Scientist: The target is a beta-lactamase hydrolase-like protein phosphatase-like domain-containing protein from Alphaproteobacteria.

Target sequence: MRIKRLNGMFTVATQVDLAKIGKIAETGYKAIVCNRPDGEGADQPGFEEMSKIARDLGLRTVYTPIALTGATEKDHAAFARVLEDMPKPILAY

Starting minibinder: SESADEAIAKELNDDDEEGQKAMVRVLPHFLAFFKRLRKHEMRRIKKNGKKSRRSERTLRMIEEIAEGLEKQIAAALEEEEEEEQQ

Predicted complex (target, then binder):
């Protein structure tokens, strides 16, 4: 797993490792946003599996799948609402 | 001693070349997404006829994220150039 903190409110990451969700919460992130559609990669943890772990740790989670072929206008609308509504800082993968 | 960015990276990042390469590859896709998201939000604001403080804040967040992505991409390119010279 790799992250890049873009500013004080938003961080981008590669695939979230389920074993690191505890450290993500301890670091101070408040929400995890999943852009990877379930089943995109081999051995990819699903959103619900990640979400159950994260919610037990007090994190908000959001599923905003974006296909490799590109985002739709519905995807853009959904993500704008995530930026407006989710507690910060956000980690998105 | 360390900046907040370095401390967070040390605790969360895997120390491997494959993870670094994966991050470098995804950054342009994030940037392309946020550039289109900016256009989407600008169209929404124009359609409403008046800017709201909520919509302006969201647009500013999008722009700051895109700027951060541009900086990270530039830093990654400079790192690649240094490695090739070694």
């Amino acid at each position: 797993m790799r992250i890049k903190r873009l500013n004080g409110m938003f961080t981008v990451a590669t695939q979230v490792d389920l074993a690191k969700i505890g450290k993500i919460a301890e670091t101070g992130y408040k929400a995890i946003v999943c852009n990877r559609p379930d089943g995109e990669g081999a051995d990819q943890p699903g959103f619900e599996e990640m979400s159950k772990i994260a919610r037990d740790l007090g994190l908000r989670t959001v599923y905003t799948p974006i296909a490799l072929t590109g985002a739709t206008e519905k995807d853009h609308a959904a993500f704008a609402r995530v930026l407006e509504d989710m507690p910060k800082p956000i980690l998105a993968y | 001693s360390e900046s907040a960015d370095e401390a967070i990276a040390k605790e969360l990042n895997d120390d491997d070349e494959e993870g670094q390469k994966a991050m470098v590859r995804v950054l342009p896709h994030f940037l392309a997404f946020f550039k289109r998201l900016r256009k989407h939000e600008m169209r929404r604001i124009k359609k409403n006829g008046k800017k709201s403080r909520r919509s302006e804040r969201t647009l500013r967040m999008i722009e700051e994220i895109a700027e951060g992505l541009e900086k990270q991409i530039a830093a990654a390119l400079e790192e690649e150039e240094e490695e090739e010279q070694q």

The structures and binding effects here may be plausible, but all are predicted, not measured.

What happens with Asp16Tyr, Arg43Asn and Ile65Thr in the binder? Asp16 grazes the target's Arg2, Arg43 forms a salt bridge with its Glu73, and Ile65 rests on its Phe10.

Colleague: Predicted binding is essentially unchanged, so the starting design remains the baseline. Tyr16 and Asn43 make no lasting contact. Thr65 keeps the target's Phe10, adds Leu6 and hydrogen-bonds to Asn7, perhaps offsetting the lost bridge.

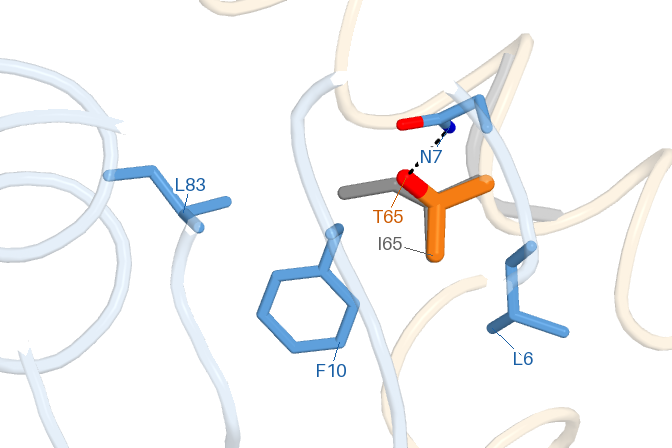
Ile65Thr beside target Leu6, Asn7 and Phe10, with the old side chain gray, the new orange and the target blue. These views use one predicted model apiece and draw its polar contacts as dashes; a bond that most other predictions lack is treated as absent in the text.

Scientist: And Asp16Glu, Phe33His, Ile65Glu and Gln72Trp? Phe33 nestles among the target's Ile66, Ala71, His76 and Phe79, while Gln72 touches its Lys4.

Colleague: This variant is predicted to impair binding severely, and its placement is too uncertain to read contacts. A more polar ring at 33 and a charge at 65 may both suit their hydrophobic surroundings poorly.

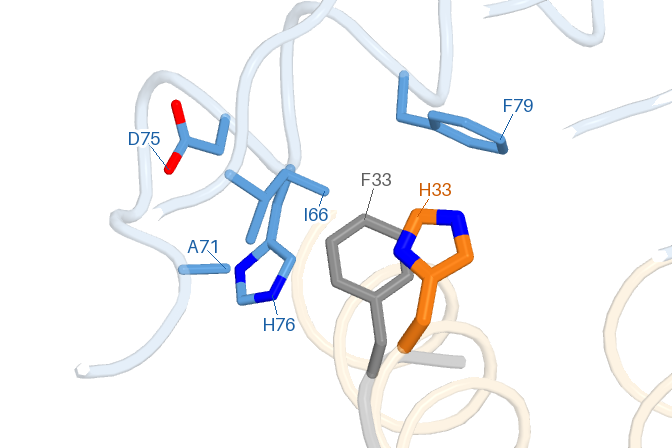
Phe33His, overlaid on the baseline pose, with target Ile66, Ala71, His76 and Phe79.

Scientist: What about Asp14Gly, Asp15Trp, Thr58Arg and Leu69Gly? Asp14 hydrogen-bonds to the target's Met1 and Arg2 and pairs with its Lys20. Asp15 skims that arginine, Thr58 hydrogen-bonds to target Glu84, and Leu69 covers target Leu6 and Val12.

Colleague: It comes out far behind in the prediction. Arg58 bridges to the target's Glu84, but Trp15 adds nothing and both glycines give up nearly all contact. Glycine's flexibility may also loosen the binder's loop and third helix.

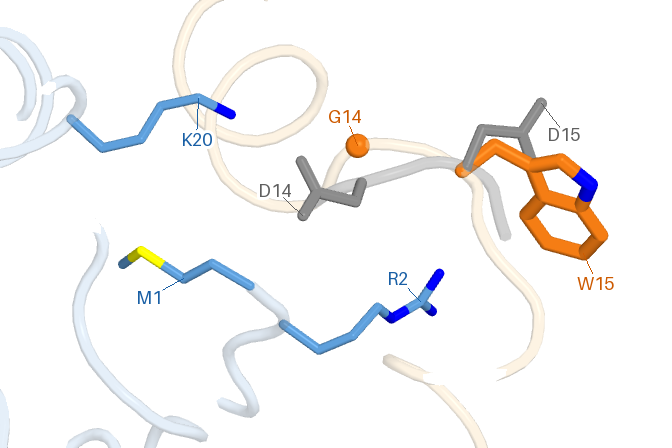
Asp14Gly and Asp15Trp near target Met1, Arg2 and Lys20.

Scientist: Suppose the swaps are Ile8Leu, Asn13Lys and Leu27Ser. On the target, Ile8 meets Thr27, Asn13 touches Arg2 and hydrogen-bonds to Ile3's backbone, and Leu27 brushes Val12.

Colleague: Predicted binding is sharply reduced. Leu8 reaches further, adding the target's Lys23 and Tyr29, but Ser27 loses touch. Lys13 trades the hydrogen bond for a positive charge beside target Arg2, a plausible source of repulsion.

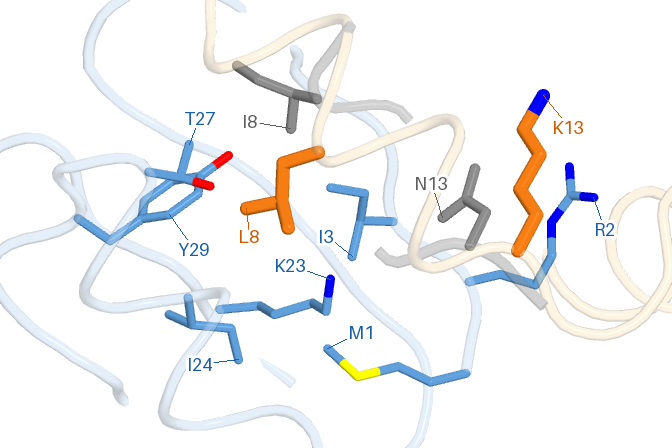
Ile8Leu and Asn13Lys with target Arg2, Ile3, Lys23, Thr27 and Tyr29.

Scientist: How do Gly19Lys, Glu41Gln and Ala76Gln fare? Gly19 hardly reaches the target's Arg2 and Thr14, Glu41 sits near its Glu84, and Ala76 has no regular partner.

Colleague: They are predicted to improve binding, and all three enter the baseline. Lys19 lies against the target's Arg2, Gln41 removes a negative charge near its Glu84, and Gln76 stays clear. Less repulsion, and a better helix former than glycine, could both contribute.

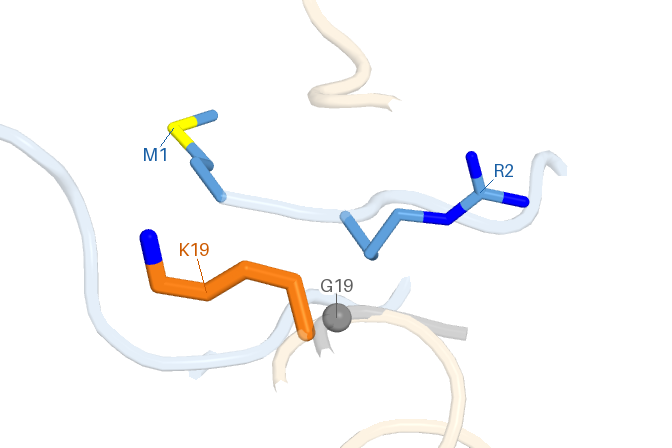
Gly19Lys beside target Met1 and Arg2.

Scientist: From there, consider Asp5Glu, Phe34Ser, Arg43Ile and Thr58Glu. Asp5 pairs with the target's Arg5, Phe34 contacts its Phe10 and Phe79, Arg43 now just grazes its Glu73, and Thr58 touches its Glu84.

Colleague: The set is predicted to be very harmful, with no reliable placement on the target. Glu58 could restore repulsion with target Glu84, and serine offers little to two aromatic rings.

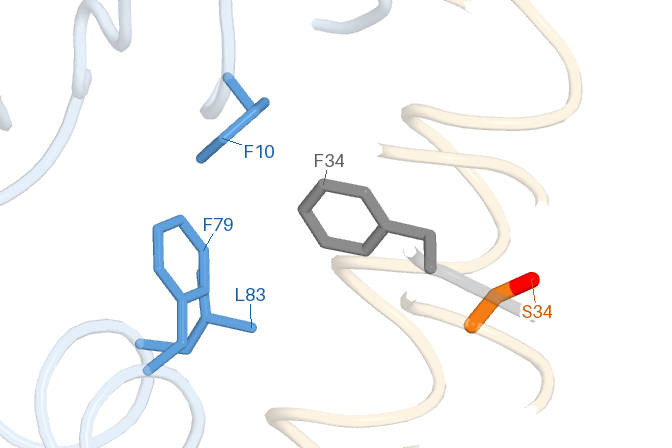
Phe34Ser, overlaid on the baseline pose, with target Phe10, Phe79 and Leu83.

Scientist: And Leu12Lys, Met23Leu and Thr58Ile? Leu12 sits against the target's Ile3, Lys23 and Ile24, while Met23 spans its Arg2 to Lys4, Ala13 and Thr14.

Colleague: They are predicted to be harmless, and the baseline stays. Lys12 loses steady contact, Leu23 retains only the target's Arg2, Lys4 and Thr14, and Ile58 still touches its Glu84. The contacts don't explain why those losses cost so little.

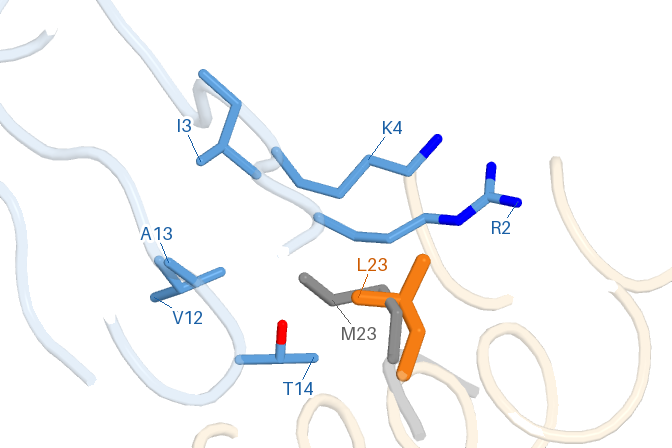
Met23Leu with target Arg2, Ile3, Lys4, Ala13 and Thr14.

Scientist: What of Glu11Asp, Ala22Lys, Phe33Leu and Arg43Ile? Glu11 forms a salt bridge with the target's Lys23, Ala22 skims its Thr14, and Phe33 occupies its patch around Ile66.

Colleague: Predicted binding is reduced. The shorter Asp11 loses the bridge, Lys22 remains peripheral, and Ile43 makes no steady contact. Leu33 keeps the target's Ile66 and Phe79 but misses Ala71 and His76, suggesting it fills the patch less well than phenylalanine.

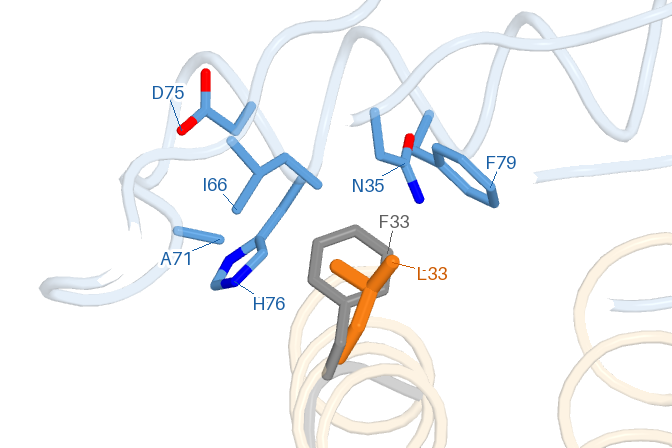
Phe33Leu with target Ile66, Ala71, His76 and Phe79.

Scientist: Take Phe34Val, Arg44Lys and Leu69Ile. On the target, Phe34 meets Phe10 and Phe79, Arg44 bridges to Glu84, and Leu69 covers Leu6 and Val12.

Colleague: This comes out level in the prediction and isn't kept. Val34 loses contact, Lys44 loses the bridge, and Ile69 holds only target Leu6. The binder's Phe30 takes over the target's Phe10 and Phe79, which may compensate.

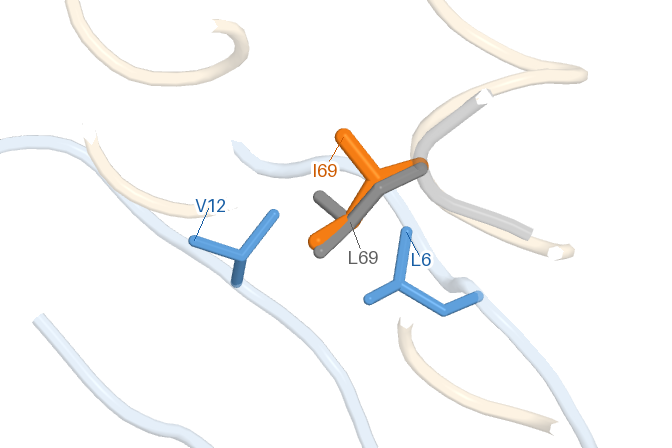
Leu69Ile beside target Leu6 and Val12.

Scientist: How about Phe34Lys, Arg43Leu, Arg54Ser and Glu64Lys? Apart from Phe34, the old residues only brush the target, at Glu73, Glu84 and Asn7 respectively.

Colleague: The variant falls far behind in the prediction, and no trustworthy pose emerges. Lys34 is a suspect, since burying a charge against the target's phenylalanines would be costly.

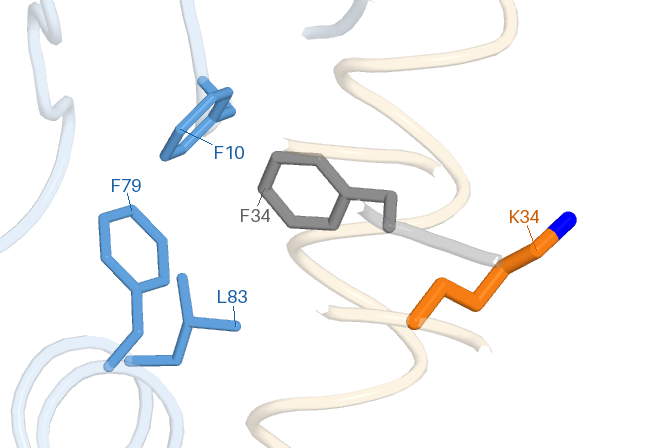
Phe34Lys, overlaid on the baseline pose, with target Phe10, Phe79 and Leu83.

Scientist: What follows from Leu12Met, Asn13Phe, Phe33Val and Arg36Asp? Leu12 and Asn13 both engage the target's Ile3, while Phe33 and Arg36 both touch its His76.

Colleague: They are predicted to impair binding. Phe13 takes Leu12's former place against the target's Ile3, Lys23 and Ile24, leaving Met12 marginal, and the binder's Asp14 loses hydrogen bonds. Asp36 keeps target His76, but Val33 loses it and Ala71. Both the rearranged loop and the underfilled patch may matter.

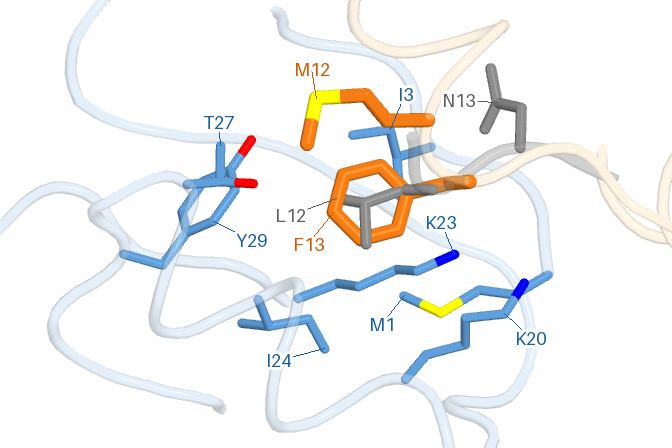
Asn13Phe and Leu12Met with target Met1, Ile3, Lys23 and Ile24.

Scientist: And Leu12Met with Ala4Arg and Phe34Thr? Ala4 only skims the target's Arg5; the other two start from the contacts already described.

Colleague: Predicted binding is about the same, so the baseline holds. Arg4 approaches target Arg5, a like charge, but Met12 keeps leucine's contacts and adds target Met1 and Thr27. Thr34 loses touch, and the binder's Phe30 again seems to fill in.

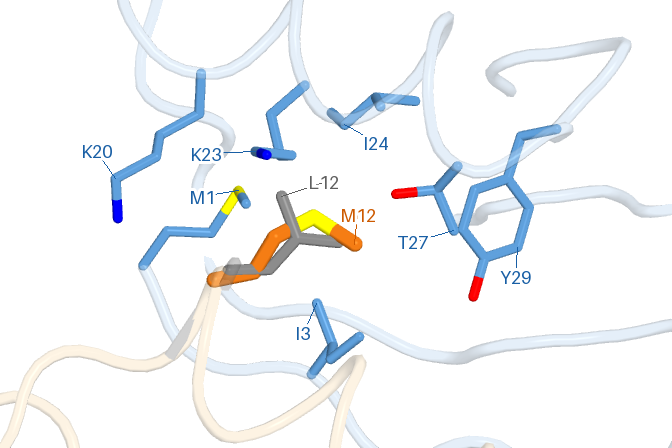
Leu12Met with target Met1, Ile3, Lys23, Ile24 and Thr27.

Scientist: Consider Lys19Tyr, His40Thr and Leu69Trp. Lys19 touches the target's Arg2, Leu69 covers its Leu6 and Val12, and His40 hydrogen-bonds to its Glu73 while resting on His76 and Ala77.

Colleague: These are predicted to be strongly harmful. Tyr19 and Trp69 keep the same partners, while Thr40 retains only target His76. Shorter reach at 40 or excess bulk at 69 could be responsible.

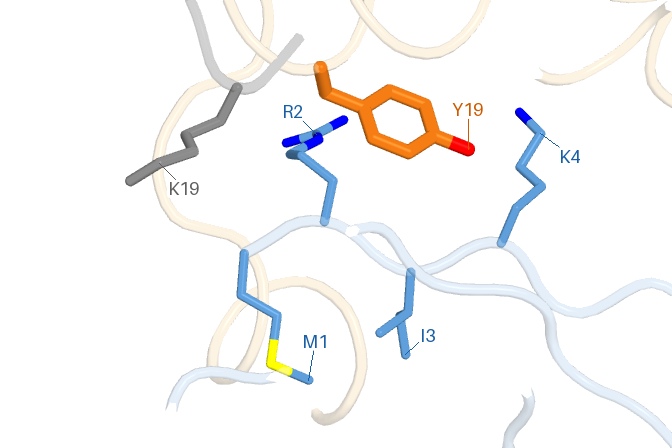
Lys19Tyr near target Met1, Arg2, Ile3 and Lys4.

Scientist: What about Asp5Pro, Phe33Gln, Gln41Tyr and Ile62Asp? On the target, Asp5 pairs with Arg5, Phe33 fills the Ile66 patch, Gln41 grazes Ala80 and Glu84, and Ile62 rests on Leu83.

Colleague: Predicted binding is greatly reduced, although Gln33 and Tyr41 hydrogen-bond to the target's His76 and Glu84 respectively. Pro5 loses the bridge, and Asp62 nearly loses target Leu83. The new bonds probably can't repay putting polar groups on hydrophobic surfaces.

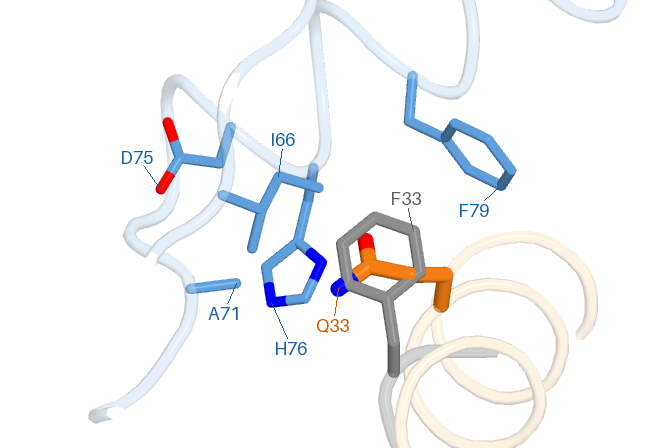
Phe33Gln with target Ile66, Ala71, His76 and Phe79.

Scientist: And Ile65His, Leu69Phe and Gln72Glu? Ile65 meets the target's Phe10, Leu69 its Leu6 and Val12, and Gln72 now only skims its Lys4 to Leu6.

Colleague: It comes out behind in the prediction. His65 and Phe69 keep those partners, His65 hydrogen-bonds to target Asn7, and Glu72 bridges to target Lys4. These contacts don't account for the decline, though the rings may crowd the site.

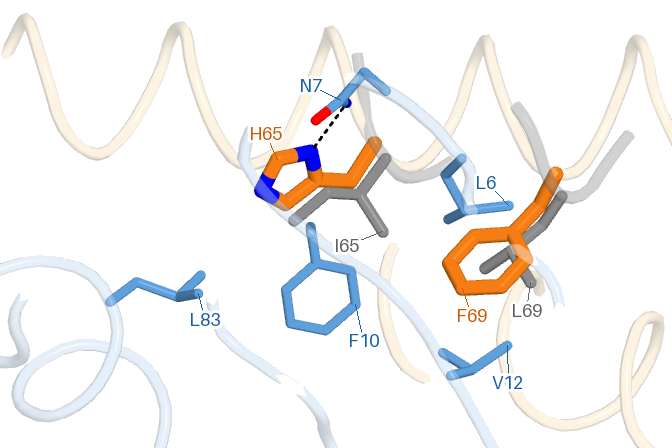
Ile65His and Leu69Phe with target Leu6, Asn7, Phe10 and Val12.

Scientist: How do Gln20Arg, Phe30Tyr, Arg36Ser and His40Tyr fare? On the target, Gln20 touches Arg2; Phe30 meets Val12, Ala92 and Tyr93; Arg36 touches His76; and His40 engages Glu73, His76 and Ala77.

Colleague: They are predicted to be helpful and become the baseline. Tyr30 keeps its partners and hydrogen-bonds to the target's Asn35 and Tyr93 backbone. Ser36 hydrogen-bonds to target His76, Arg20 stays against target Arg2, and Tyr40 covers histidine's three partners without its hydrogen bond. Adding polar bonds while preserving ring packing likely helps, though no swap can be credited alone.

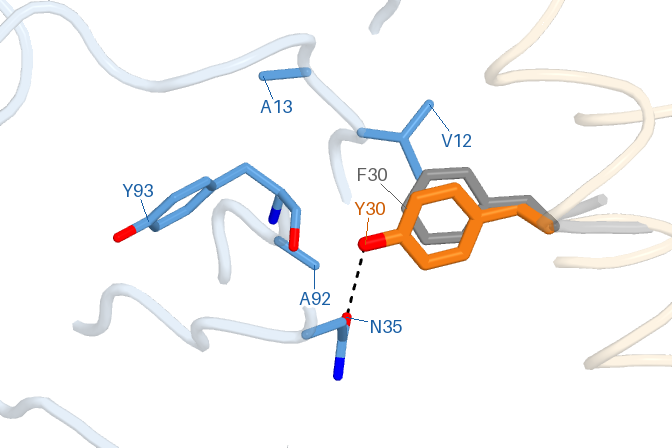
Phe30Tyr with target Val12, Asn35, Ala92 and Tyr93.

Scientist: Which design is best overall, and what does this target want?

Colleague: That variant, which also carries Gly19Lys, Glu41Gln and Ala76Gln, leads in the prediction: SESADEAIAKELNDDDEEKRKAMVRVLPHYLAFFKSLRKYQMRRIKKNGKKSRRSERTLRMIEEIAEGLEKQIAAQLEEEEEEEQQ

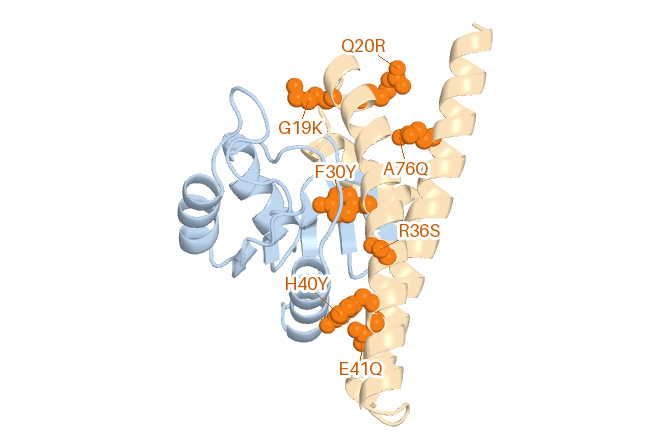
The final complex, target pale blue and binder pale orange, with side chains changed from the start as orange spheres.

Colleague: The predictions favor an aromatic face on the binder's second helix: Phe33 against the target's Ile66, Ala71, His76 and Phe79, Tyr30 reaching its Asn35 and Tyr93, and Tyr40 along its Glu73 to Ala77. Every variant replacing Phe33 falls behind, though always alongside other swaps. Position 34 tolerates valine or threonine, apparently with cover from Phe30.

They also favor Asn13 and Asp14 hydrogen-bonding to the target's N-terminus, Ile62 against its Leu83, and medium-sized, uncharged side chains at 65 and 69 by its Phe10 and Leu6. They lean against acids near target Glu84, charges at binder positions 34, 62 and 65, and glycine or large rings at 69. Because swaps come in groups, each preference remains an inference.